Side-chain swaps in a nanobody against a MoaD/ThiS family protein

The target is a MoaD/ThiS family protein: MIDALFFGRVAEALGQRRTQIDVPAEGLSLLSLRARLFIGDDDSKVLMSVNQVIQSGDQALHDGDEVAFFSVFSGG

The starting nanobody, numbered sequentially along its chain, is: EVQLVESGGGLVQPGRSLTLSCAASGFSVSDNYMGWYRQAPGKQRELVAAIDDDNTNYADSVKGRFTISRDNAKNSIYLQMNSLRPEDTALYYCAAYDLSTSAEYWGQGTQVTVSS

The predicted pose of the binder on its target:
Amino acid sequence: MIDALFFGRVAEALGQRRTQIDVPAEGLSLLSLRARLFIGDDDSKVLMSVNQVIQSGDQALHDGDEVAFFSVFSGG
Amino acid sequence: EVQLVESGGGLVQPGRSLTLSCAASGFSVSDNYMGWYRQAPGKQRELVAAIDDDNTNYADSVKGRFTISRDNAKNSIYLQMNSLRPEDTALYYCAAYDLSTSAEYWGQGTQVTVSS
């Protein structure tokens, strides 16, 4: 199980602030999870973190990981 | 009306510390998504640290050196910046997302310059 957290506009878009996700036998990657959760043109404005550190690239996810997805502010 | 007012910036030498403050008015910092952004000259604005409820997240370049925190009694958030480096030089902005109105608010920014 991993914990997925959603902040700001992401939480509004998904209708939830957190959920738990099973890691399947074939594995689960950060970018594949992001692509699955965020079907749309603006996923480039969704930041992601693993264990409280923002990530720019892909990595494998493991049981006990905390993953967060959150919007960047538009900057007016 | 909502205002976010940053303070605490300045000129410091590498390795030193600064604490930035963001005082909110017309808006409660409790349980809302807030963050610190920075923009260095010639660069795009980047998220440095975010806080929502008890959850904090950091840019990789600042993790272990910077700490975001919230003081509900003072209606403020803070950024403790330790072990400052020249690459931390930027205009630092406080930002807030109000879930009840879906509105974003930004402060005016406070300059941090790290130079020997």

All structures and effects on binding here are a model's predictions, presumably reasonable but not measured.

Does swapping N to I at position 57, in the binder's CDR2, give tighter predicted binding than the starting design? Yes, tighter. N57 hydrogen-bonds to target S49 and rests against F70. Isoleucine gives up that bond but touches target F7, S49, Q52, I54 and F70, so this largely hydrophobic patch seems better served by a nonpolar side chain. Nearby, binder D52 gains a hydrogen bond to the backbone of target G8, while binder Y33 loses touch with target F70. This mutant becomes the parent sequence, the design on which further swaps are made.

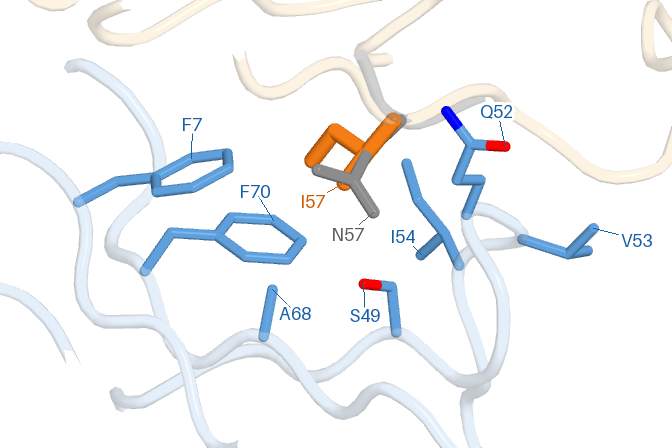
N to I at position 57, with the old side chain gray, the new one orange, and target residues including F7, S49, I54 and F70 blue. The close-ups each come from a single predicted structure, whose polar contacts are dashed; the text goes by what most predictions agree on, which may be fewer bonds.

What is the net effect on predicted binding of D to S at position 31, in CDR1? Essentially none. Both side chains only graze target R17, so the negative charge probably contributes little here. The parent sequence keeps D31.

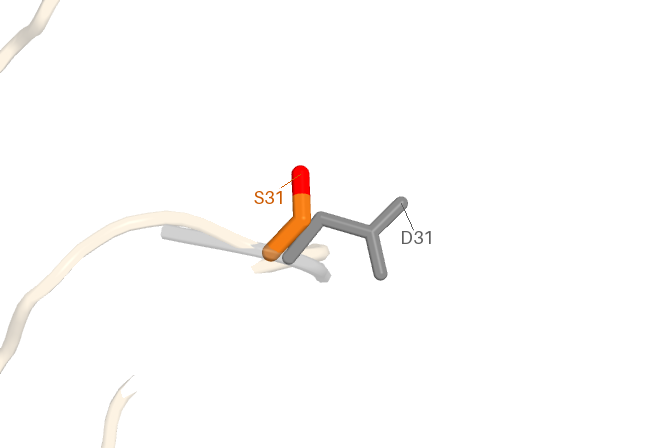
D to S at position 31, with no target residue near enough to draw.

Up, down or flat: how does D to W at position 31 affect predicted binding? Flat. Despite its size, tryptophan makes the same glancing contact with target R17 as aspartate, and apparently finds no surface to bury its ring against. D31 stays.

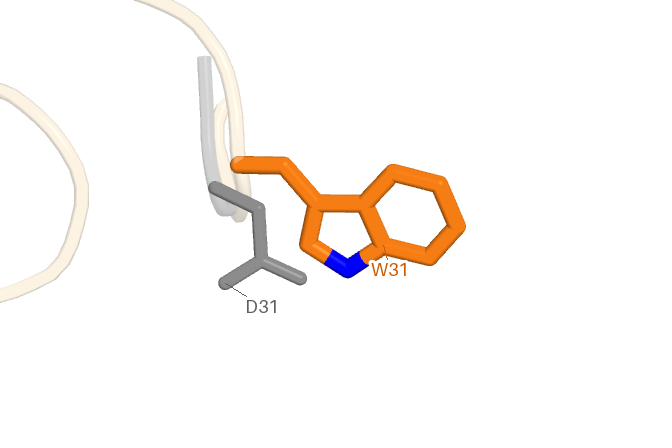
D to W at position 31, with no target residue within drawing range.

Is the mutant with E to D at position 104, in CDR3, expected to bind more tightly than the parent sequence? Yes, more tightly. Both acids form a salt bridge with target R9, lie against F73, and hydrogen-bond to the side chain and backbone of S74. Aspartate loses some packing against S74, but binder S102 gains a backbone hydrogen bond to target R9. The shorter acid may let the loop settle more comfortably against the target. D104 joins I57 in the parent sequence.

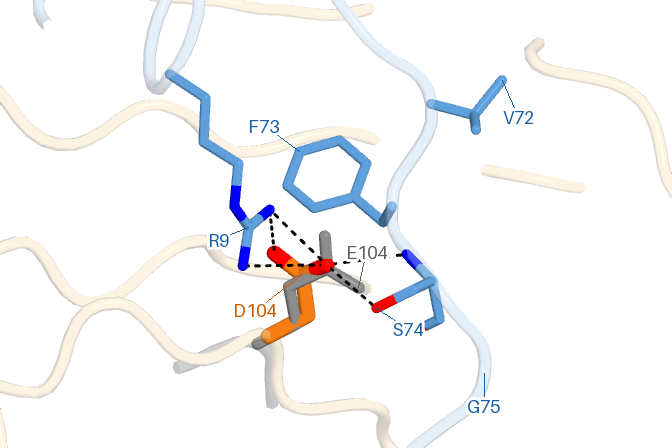
E to D at position 104, beside target R9, F73 and S74.

What is the net effect on modelled binding of D to S at position 52, in CDR2? A net loss. D52 touches target F7, hydrogen-bonds to the backbone of G8 and forms a salt bridge with R17. The small, neutral serine keeps only the F7 contact. Binder D53 takes over the pairing with target R17, but this apparently does not make up the difference. D52 stays.

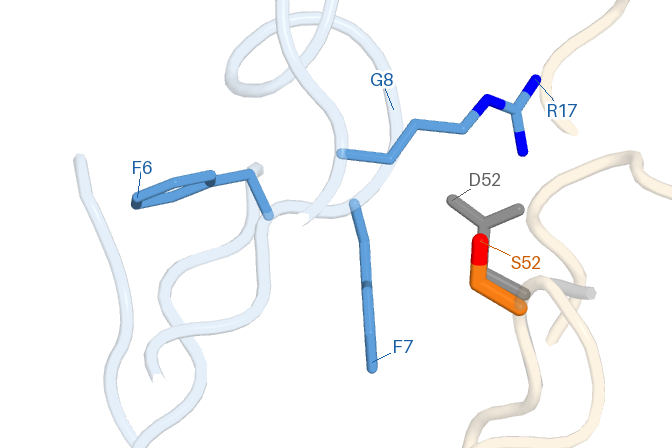
D to S at position 52, beside target F7, G8 and R17.

Does predicted binding go up, go down or stay flat with L to I at position 99, in CDR3? It stays flat. Either isomer leans on E12 in a target helix, which suggests that this contact is indifferent to where the side chain branches. The parent sequence keeps L99.

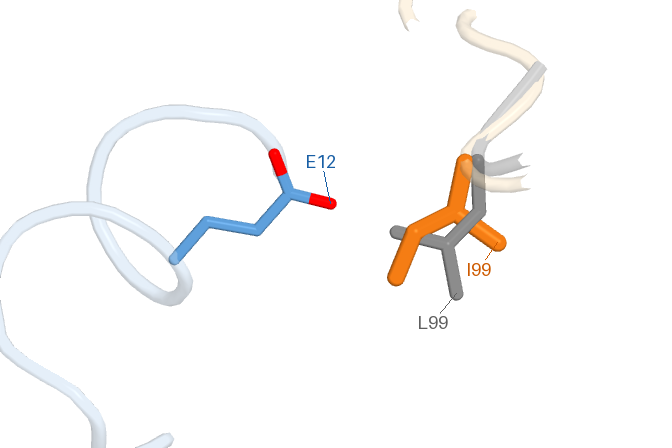
L to I at position 99, next to target E12.

Does Y to I at position 33, in CDR1, tighten predicted binding? No, it weakens it greatly. Y33 lies against target F7, G8 and F73, and its hydroxyl bonds to the backbone of S71. The mutant cannot be placed reliably on the target, so there are no new contacts to compare. Plausibly, a short, branched side chain cannot fill the space of a flat ring. The swap is dropped.

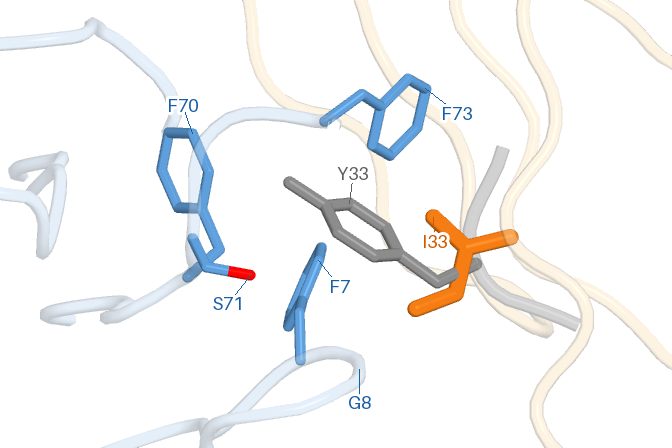
Y to I at position 33, with target F7, G8, S71 and F73.

What is the net effect on computed binding of D to Y at position 52? A large net loss. Tyrosine touches target F6, F7 and R17 and hydrogen-bonds to R17, but it gives up aspartate's salt bridge and the bond to target G8. Although binder D53 picks up R17, binder T56 loses its backbone bond to target Q52, and binder I57 parts from target I54. The bulky ring may be pushing CDR2 out of position. The parent sequence is unchanged.

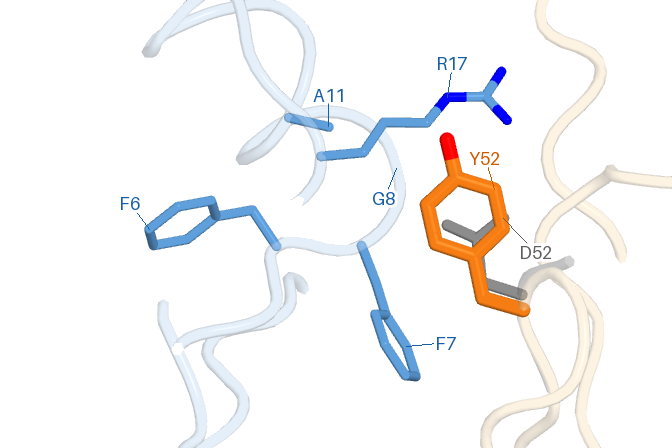
D to Y at position 52, among target F6, F7, G8 and R17.

Up, down or flat: where does Y to H at position 33 take predicted binding? Far down. Histidine still meets target F7, G8 and F73, but the bond to the S71 backbone disappears, as does the one between binder S102 and target R9. A smaller, more polar ring is probably a poor partner for the target's phenylalanines. Y33 stays.

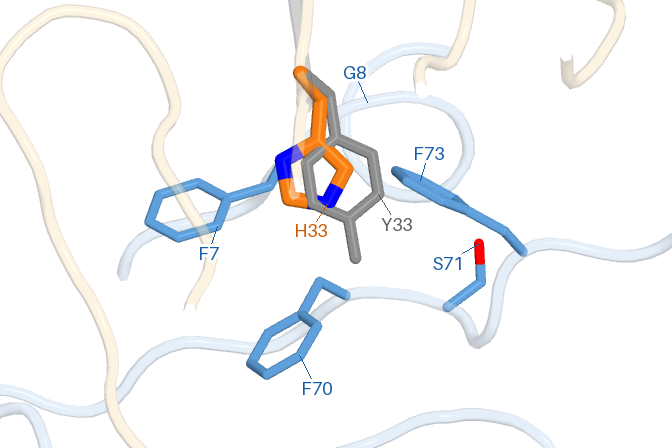
Y to H at position 33, near target F7, G8, S71 and F73.

Is the mutant with A to Y at position 96, in CDR3, predicted to bind more tightly than the parent sequence? No, less tightly. Alanine and tyrosine alike only brush target F73, so their own contacts do not explain the result. Binder S102 loses its bond to target R9, which may mean that the added bulk disturbs the loop. A96 is retained.

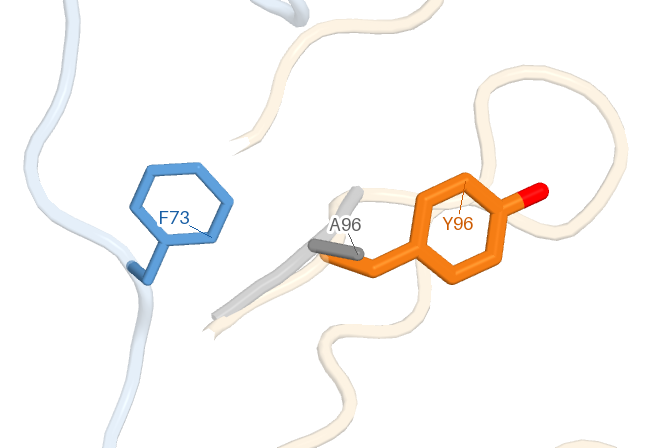
A to Y at position 96, near target F73.

What net effect is Y to F at position 33 expected to have on binding? Little or none. Phenylalanine keeps the contacts with target F7, G8 and F73 and adds F70. Without a hydroxyl it cannot bond to target S71, and binder D52 also loses its bond to target G8. This suggests that the large hydrophobic ring matters more than the hydroxyl, and that the missing S71 bond alone does not account for the histidine result. The parent sequence keeps Y33.

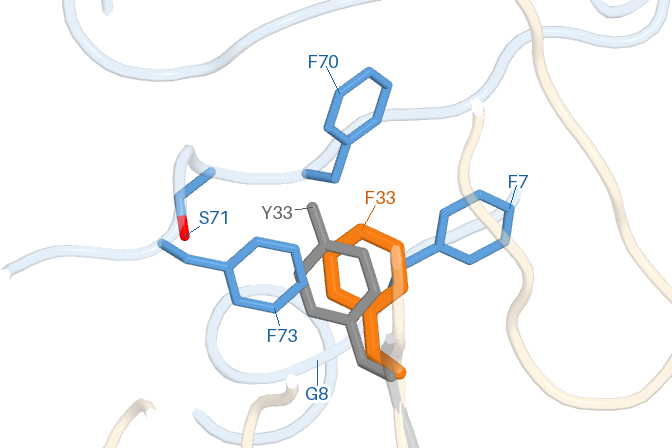
Y to F at position 33, among target F7, G8, F70 and F73.

Is predicted binding up, down or flat after S to T at position 28, in CDR1? Flat. Neither residue makes lasting contact with the target, so the extra methyl group presumably has nothing to act on. S28 stays.

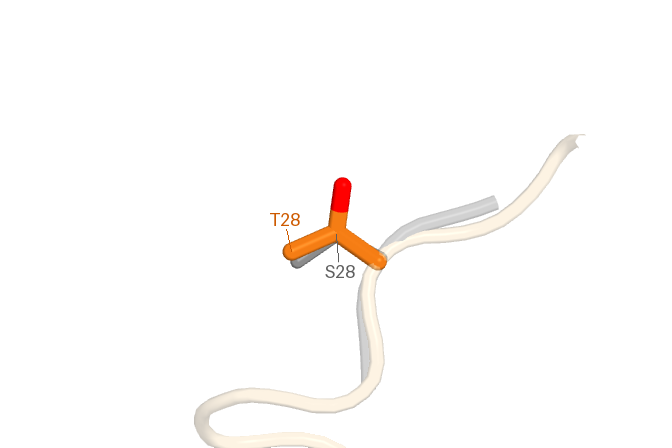
S to T at position 28, with no target residue close enough to show.

Does D to N at position 104 make the modelled complex tighter? No, less tight. Asparagine still touches target F73 and hydrogen-bonds to the S74 side chain, but it loses the salt bridge with R9 and the bond to the S74 backbone. Binder S102 also lets go of target R9. Since asparagine is nearly the same size as aspartate, the missing charge is the likely cause. D104 is kept.

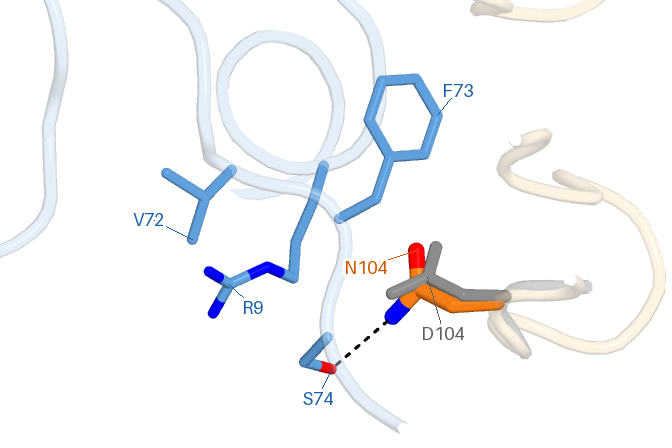
D to N at position 104, beside target R9, F73 and S74.

What is the net effect on predicted binding of Y to R at position 97, in CDR3? A large net loss. Y97 fits against target G8, R9, E12 and F73 and hydrogen-bonds to E12. Arginine forms a salt bridge with E12, but it brings a positive charge close to target R9 and gives up G8 and F73. Binder L99 also loses touch with target E12. Repulsion and lost packing probably outweigh the new ion pair, and the swap is dropped.

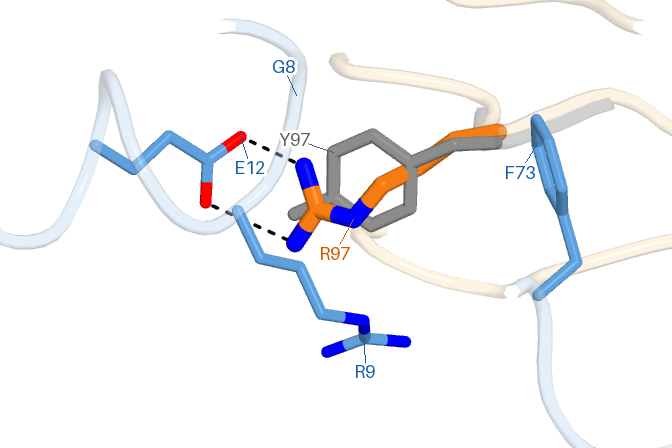
Y to R at position 97, among target G8, R9, E12 and F73.

Up, down or flat: how does D to N at position 52 affect computed binding? Down. Like serine, asparagine stays against target F7 but loses the bond to G8 and the salt bridge with R17, which again pairs with binder D53. That such a similar shape falls short points to a need for negative charge at this position. D52 stays.

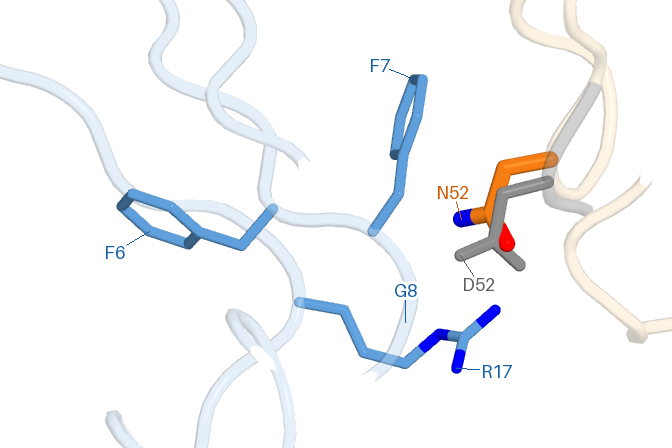
D to N at position 52, near target F7, G8 and R17.

Is the mutant with Y to L at position 33 expected to bind more tightly than the parent sequence? No, less tightly. Leucine reaches target F7, G8 and F73 but cannot bond to S71. Elsewhere, binder Y97 parts from target F73, and binder D52 and S102 lose their bonds to target G8 and R9, respectively. Leucine costs less than histidine or isoleucine yet falls short of phenylalanine, so both hydrophobicity and shape seem to count. Y33 is retained.

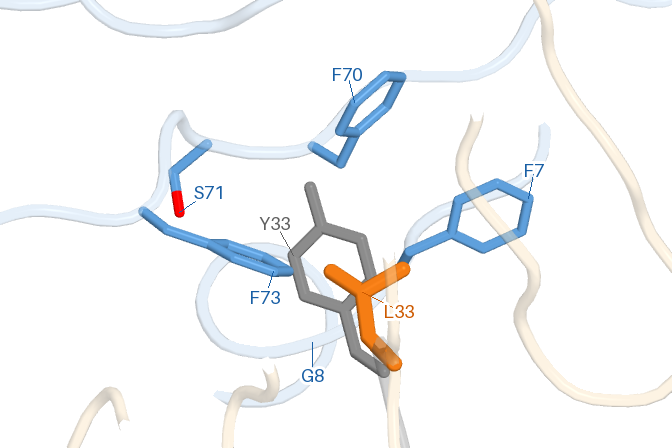
Y to L at position 33, beside target F7, G8, S71 and F73.

What net effect does D to V at position 52 have on predicted binding? A large net loss. Valine has neither the charge to pair with target R17 nor a polar group to bond with G8, and its branched shape may fit poorly. This remains an inference, because the mutant yields no trustworthy bound structure. The parent sequence keeps D52.

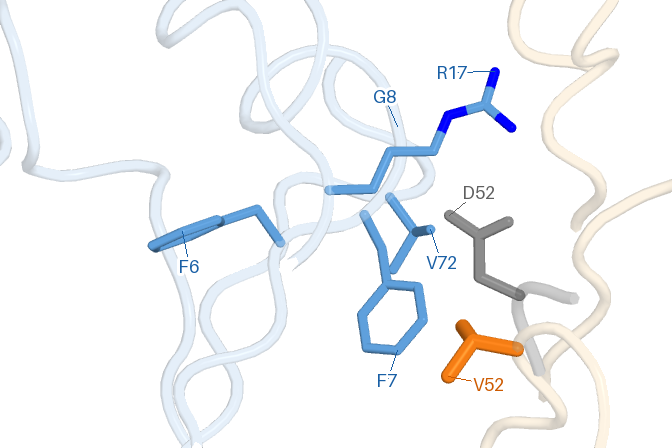
D to V at position 52, with target F7, G8 and R17.

The best design overall carries N to I at position 57 and E to D at position 104. It is predicted to bind far better than the starting design, with moderate confidence in the modelled interface.

Its sequence is: EVQLVESGGGLVQPGRSLTLSCAASGFSVSDNYMGWYRQAPGKQRELVAAIDDDNTIYADSVKGRFTISRDNAKNSIYLQMNSLRPEDTALYYCAAYDLSTSADYWGQGTQVTVSS

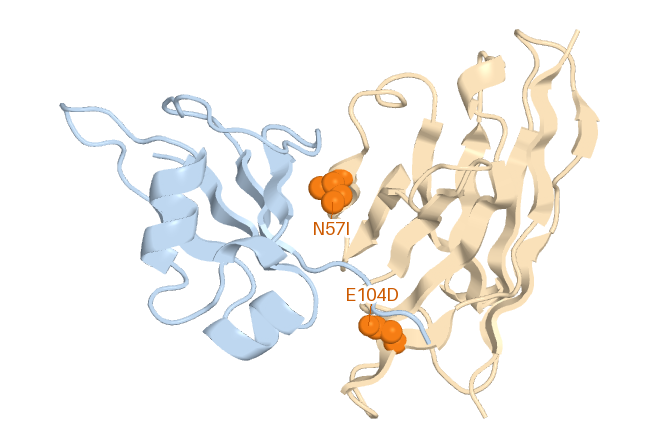
The whole final complex, with the target pale blue, the binder pale orange, and binder I57 and D104 as orange spheres.

The predictions favor a binder that covers the target's F7, F70 and F73 with hydrophobic side chains. Isoleucine suits binder position 57, position 33 needs the ring of tyrosine or phenylalanine, and tyrosine at 97 combines packing with a hydrogen bond to target E12. Binder Y37 and W106 also flank target F73, and binder Y58 pairs its backbone with target Q52 and I54, though no swap tests these contacts.

They also favor acids facing the target's arginines: aspartate at 52 for R17, and aspartate rather than glutamate at 104 for R9. They argue against neutral replacements for either acid, especially tyrosine or valine at 52, and against histidine, isoleucine or leucine at 33, tyrosine's bulk at 96 and arginine's positive charge at 97. The swaps tried at binder positions 28, 31 and 99 make little predicted difference.